Designing an antibody against a Stenotrophomonas maltophilia protein

The target is a cytosolic protein from Stenotrophomonas maltophilia, or possibly one domain of it: MYPPGENGIDGVYSHPDPPPDYVITEAKYNTGRLGGPYRDGTRQMDSEWINERLDSKVGVVEARRMRDAMNQGRVESILIRVAEDGTTQSYKLGMDGRVIGPSSF

The starting antibody Fv, numbered sequentially along each chain, is: VH: QVQLQQSGSEMARPGASVKLPCKASGDPSTFKFIHWVKQRHGHGPEWIGNIGMLSRKTNYAEKFKNKVTLTVDRSSRTVYMHLSRLTSEDSAVYYCTRYVDDGDQDYWGQGTSLTVSS VL: DILMTQTPLSLPVSLGDQASISCRSSQNLLNSKGITYFEWYLQRPGQSPKLLIYKVSNRVSGVPDRFSGSGSGTDFTLKISRVEAEDLGIYYCFQASYDRPTFGGGTKLEIK

All structures and substitution effects here come from computer predictions, not measurements.

Round 1 makes heavy-chain K32→R in CDR-H1, and predicted binding is greatly improved. The lysine forms salt bridges with target D40 and E52, while the arginine pairs only with E52 and still rests against it. Its broad, flat tip may fit better, though the contacts alone do not explain the gain. This design becomes the parent.

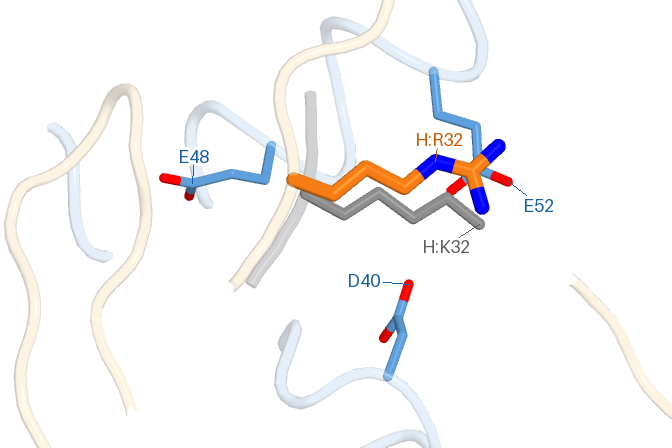
Heavy-chain K32→R near target D40, E48 and E52, with the old side chain gray, the new one orange and target residues blue. These views use one predicted model apiece and draw its polar contacts as dashes; only those that persist from model to model count as bonds in the text.

Round 2 tries heavy-chain F31→Y + D101→N, which is predicted to bind more tightly. F31 only grazes target E48 and N51, whereas the tyrosine's backbone hydrogen-bonds to N51. Position 101, in CDR-H3, has no lasting contact either way, although removing its charge might suit the acidic surface nearby. Either could be responsible, and both carry forward.

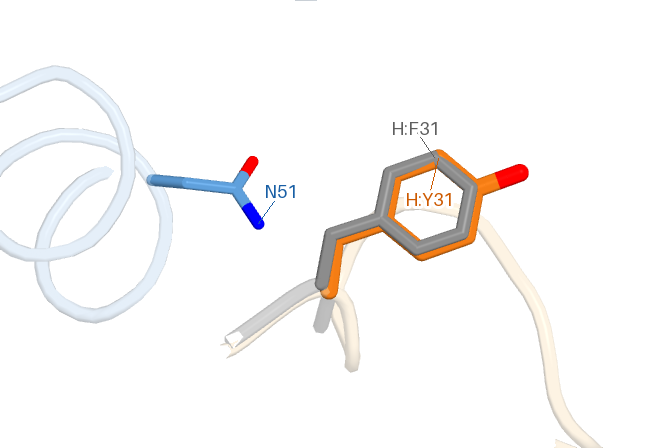
Heavy-chain F31→Y beside target N51.

In round 3, heavy-chain S29→G + R32→K is predicted to bind more weakly. Serine and glycine both just brush the target, and the lysine moves the salt bridge from target E52 to D40. Undoing round 1 is a plausible cause, but glycine could also loosen the loop.

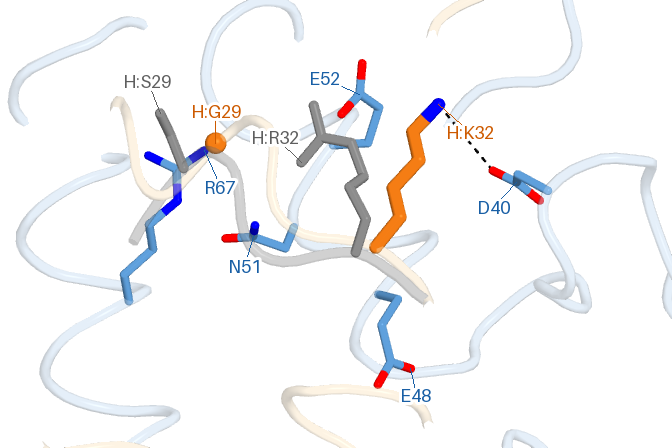
Heavy-chain S29→G + R32→K with target D40, N51, E52 and R67.

Round 4, heavy-chain S55→H in CDR-H2, is predicted to be severely damaging. The serine hydrogen-bonds to target E48 through both backbone and side chain, and lies against M95. With histidine, the antibody cannot be placed reliably. The ring is probably too large for a spot that suits a small hydroxyl.

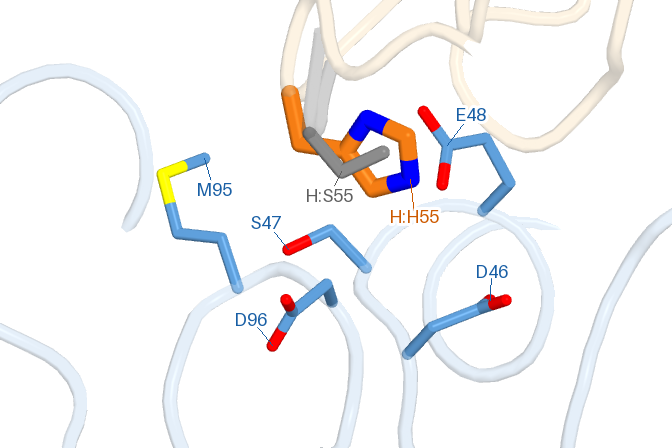
Heavy-chain S55→H, laid onto the parent's pose, near target E48 and M95.

Round 5 brings heavy-chain G52→E, also in CDR-H2, and predicted binding falls sharply. The glycine sits just within reach of target E48, and the variant has no convincing binding mode. Glutamate likely crowds this space while bringing two negative charges together.

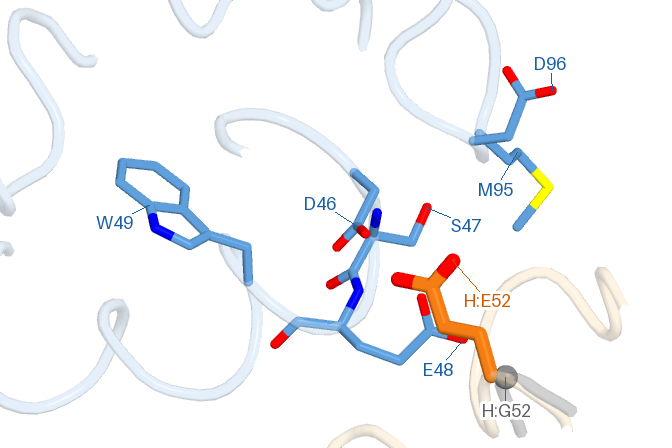
Heavy-chain G52→E, laid onto the parent's pose, near target D46, S47 and E48.

Round 6 pairs heavy-chain F33→G + light-chain Y37→F and is predicted to bind far worse. In the parent, F33 covers target G41, T42 and E48, while Y37 in CDR-L1 leans on target Y38 and R39. The variant's placement is uncertain. Losing a whole side chain seems more drastic than losing a hydroxyl, but neither is tested alone.

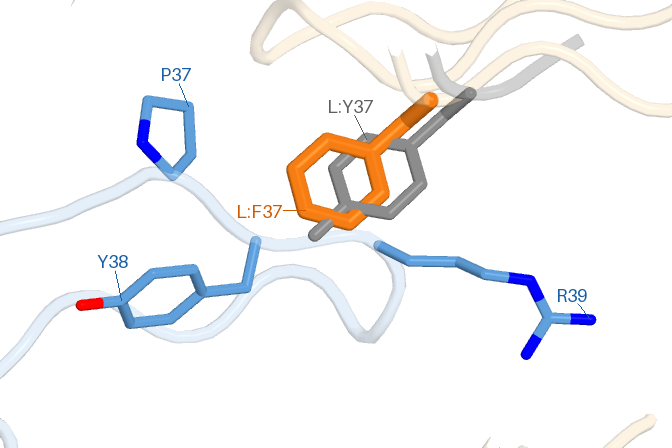
Light-chain Y37→F beside target P37, Y38 and R39.

In round 7, heavy-chain P28→D + S29→F is predicted to diminish binding greatly. The proline's backbone hydrogen-bonds to target N51, and the serine skims N51 and R67. Neither replacement holds a contact, suggesting that this part of CDR-H1 depends on its shape to meet the target helix.

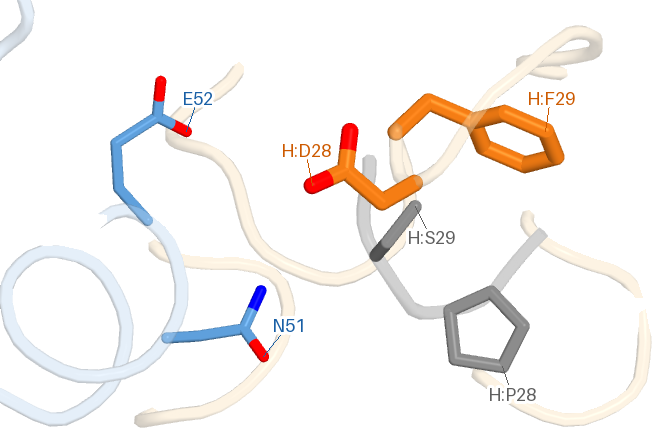
Heavy-chain P28→D + S29→F near target N51 and E52, with the parent laid onto the new pose.

With round 8's heavy-chain R32→K + Q105→N, predicted binding is reduced. The lysine again bridges target D40 and E52, and light-chain A96 settles against target R39. Position 105 in CDR-H3 makes no stable contact in either form, so the lysine is the likelier cause, despite its added salt bridge.

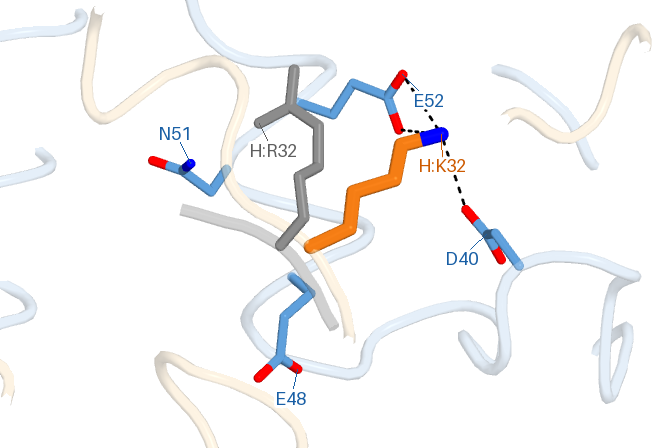
Heavy-chain R32→K with target D40 and E52.

Round 9 combines heavy-chain R32→K + light-chain Y98→I and is predicted to bind much more weakly. The parent's arginine pairs with target E52, and its CDR-L3 tyrosine only lightly meets target P37. The variant has no trustworthy pose. The drop exceeds those of the earlier lysine variants, hinting that Y98 supports its loop.

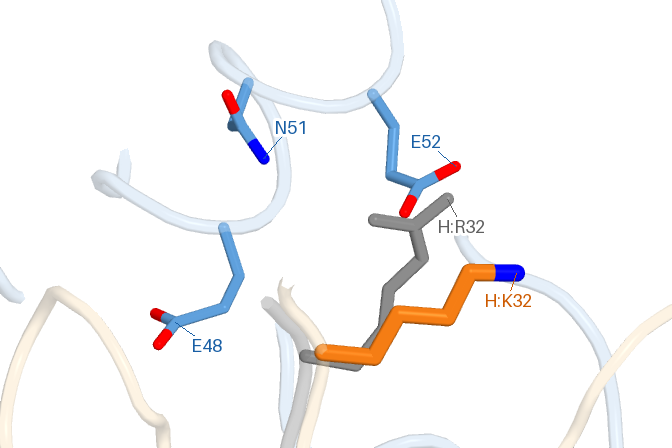
Heavy-chain R32→K near target E48, N51 and E52.

Round 10, heavy-chain D106→S in CDR-H3, is predicted to be damaging. The aspartate forms a salt bridge with target R39, which the short, neutral serine cannot replace. Light-chain Y37 also loses target Y38, and light-chain D99 loses its salt bridge to target R43, so the disturbance appears to spread.

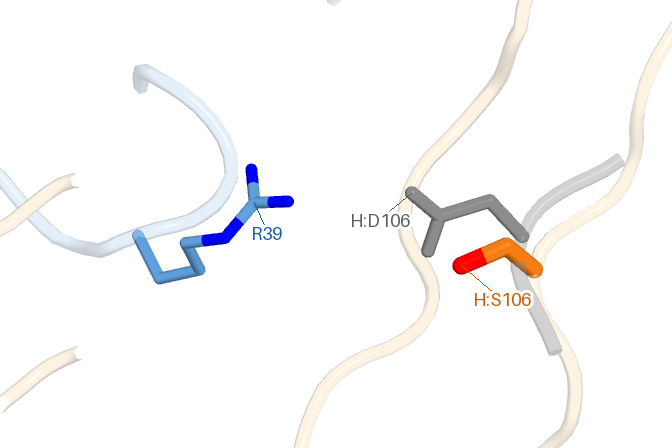
Heavy-chain D106→S beside target R39.

In round 11, heavy-chain R32→K + light-chain K33→I is predicted to be tolerated, with no clear gain. Heavy-chain K32 keeps the salt bridge to target E52. In CDR-L1, isoleucine removes a positive charge near target K28 and nestles against target G35, G36 and Y38, while light-chain S32 gains a hydrogen bond to the G36 backbone. These contacts may offset the loss of arginine. The parent stays.

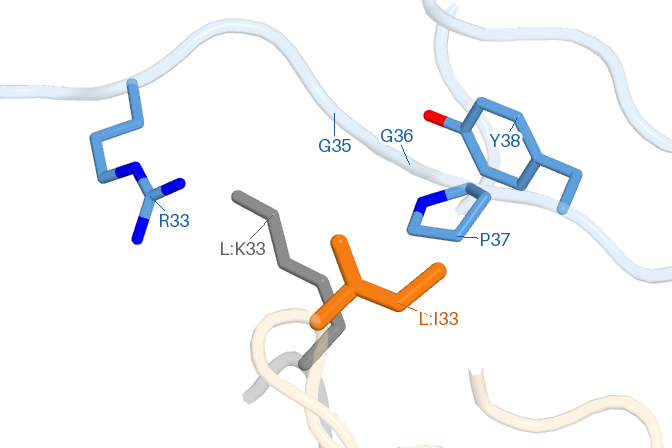
Light-chain K33→I with target G35, G36 and Y38.

Round 12 makes heavy-chain F33→N, which is predicted to boost binding. The ring that covered target G41, T42 and E48 gives way to an amide that hydrogen-bonds to the backbone of D40 and G41. Exposed loop backbone seems to suit a polar partner, even though heavy-chain R32 loses its salt bridge to target E52 and heavy-chain L54 no longer packs against E48. This is the new parent.

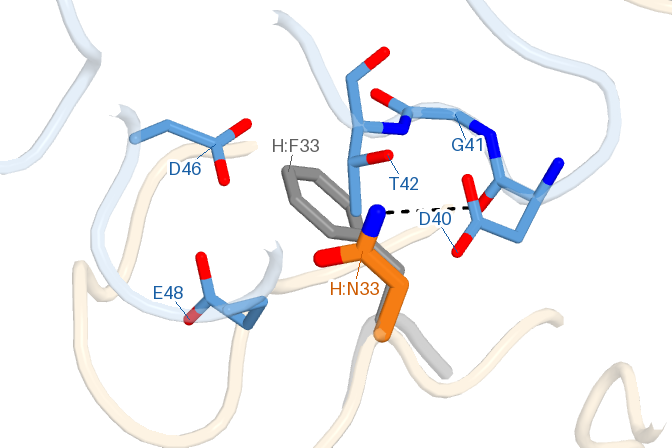
Heavy-chain F33→N with target D40, G41, T42 and E48.

Round 13's heavy-chain S29→D is predicted to bind worse. In this parent, the serine's backbone hydrogen-bonds to target N51 and the residue rests on R67. Aspartate hardly reaches either, despite R67's opposite charge, and heavy-chain P28 loses its bond to N51. Heavy-chain R32 regains its salt bridge to target E52, apparently too little to compensate.

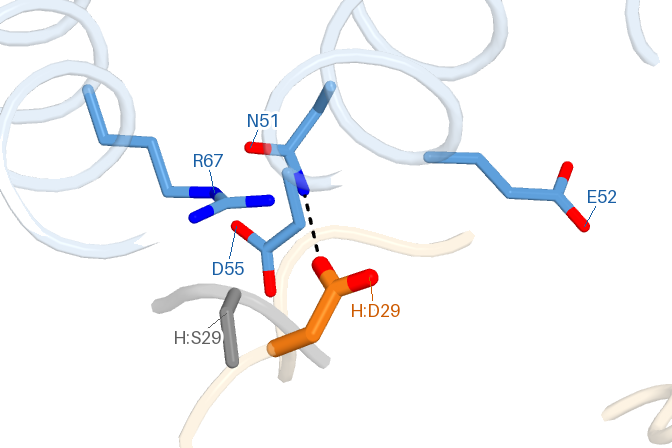
Heavy-chain S29→D near target N51, D55 and R67.

Round 14 tries heavy-chain K57→S + light-chain K33→I, and predicted binding is essentially unchanged. In CDR-H2, serine removes a positive charge near target R43 and R98 but gives up most contact with D96. The isoleucine extends contact from target G35 to G36 and Y38. Target R39 gains a hydrogen bond to the heavy-chain V100 backbone but loses light-chain F94. Gains and losses may cancel, and neither substitution is kept.

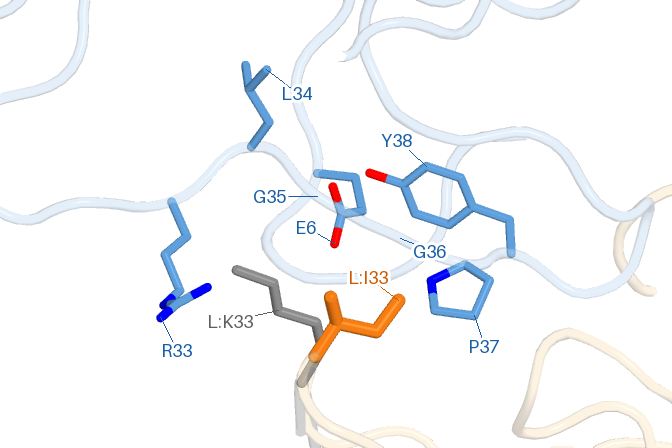
Light-chain K33→I along target G35, G36 and Y38.

In round 15, heavy-chain D106→N is predicted to diminish binding. The salt bridge to target R39 fades to a glancing contact. Asparagine is nearly the same size as aspartate, so this result, alongside round 10, points to the negative charge as what matters.

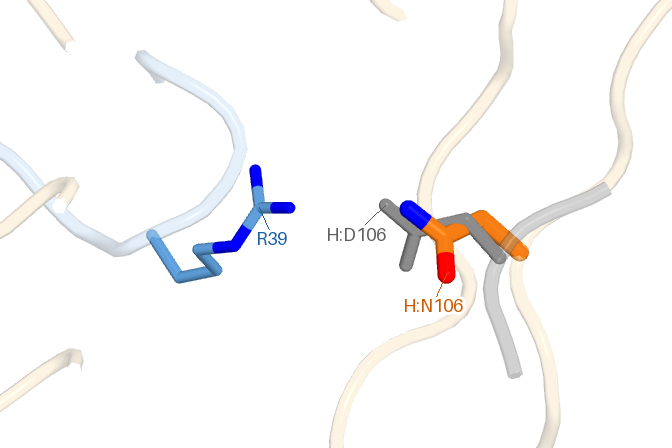
Heavy-chain D106→N beside target R39.

Round 16, heavy-chain D106→W + light-chain K55→W, is predicted to bind far worse. The CDR-L2 tryptophan reaches target P4, where lysine had no firm contact, and heavy-chain Y99 and N101 gain hydrogen bonds to target R39 and E52, respectively. However, R39 loses its salt bridge to position 106, its packing against light-chain E39 and its hydrogen bond to light-chain Y41. Disrupting that pocket probably outweighs the additions.

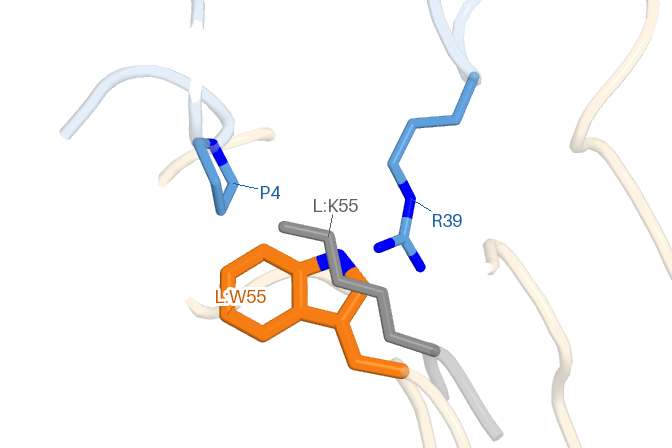
Light-chain K55→W near target P4 and R39.

Round 17 makes heavy-chain G52→N + light-chain Y37→D, and predicted binding is greatly reduced. No dependable pose emerges. Asparagine may crowd the glycine's spot by target E48, as glutamate seemed to, while aspartate removes the ring lying against target Y38 and R39. Their effects cannot be separated.

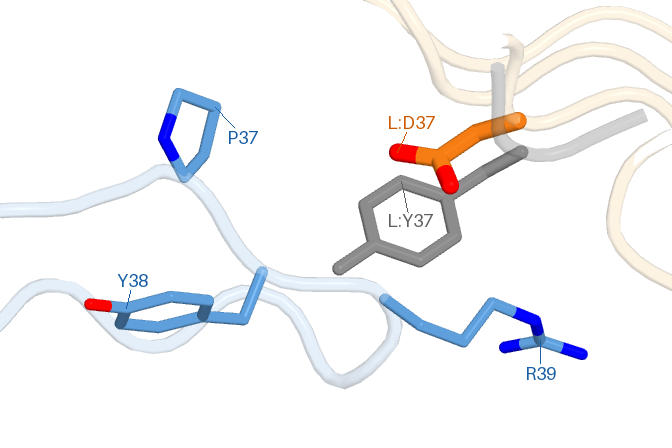
Light-chain Y37→D, laid onto the parent's pose, near target Y38 and R39.

The best design comes from round 12 and carries heavy-chain F31→Y + K32→R + F33→N + D101→N. It has a confidently modelled interface and is predicted to bind far better than the start: VH: QVQLQQSGSEMARPGASVKLPCKASGDPSTYRNIHWVKQRHGHGPEWIGNIGMLSRKTNYAEKFKNKVTLTVDRSSRTVYMHLSRLTSEDSAVYYCTRYVNDGDQDYWGQGTSLTVSS VL: DILMTQTPLSLPVSLGDQASISCRSSQNLLNSKGITYFEWYLQRPGQSPKLLIYKVSNRVSGVPDRFSGSGSGTDFTLKISRVEAEDLGIYYCFQASYDRPTFGGGTKLEIK

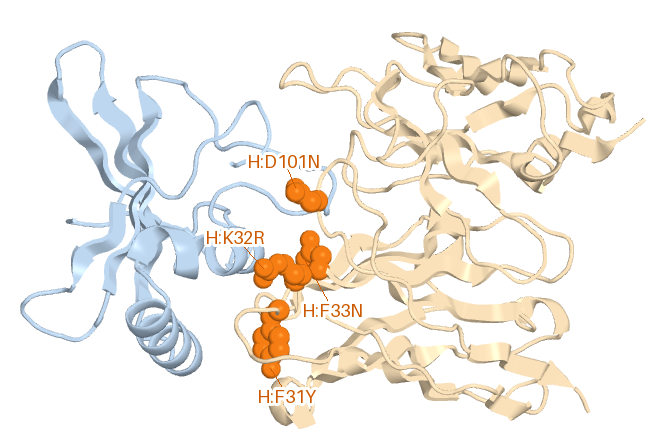
The final complex, with the target pale blue, the antibody pale orange and side chains that differ from the start as orange spheres.

The predictions favor an acidic, aromatic pocket for target R39, built from heavy-chain D106 and Y99 and light-chain Y37, E39, Y41 and F94, with light-chain D99 pairing with target R43 nearby. The backbone of target D40 and G41 suits hydrogen-bonding partners, here heavy-chain N33 and H35.

Along the target helix, they favor arginine at heavy-chain 32 against E52, and a CDR-H1 shape that lets the backbones of P28, S29 and Y31 reach target N51. Target E48 is held by the backbone of heavy-chain 53 to 55 and the S55 hydroxyl, with glycine at heavy-chain 52 apparently leaving room.

The predictions argue against bulk at heavy-chain 52 or 55, aspartate at heavy-chain 29, and loss of the negative charge at heavy-chain 106. On this target, extra contacts alone do not reliably improve predicted binding.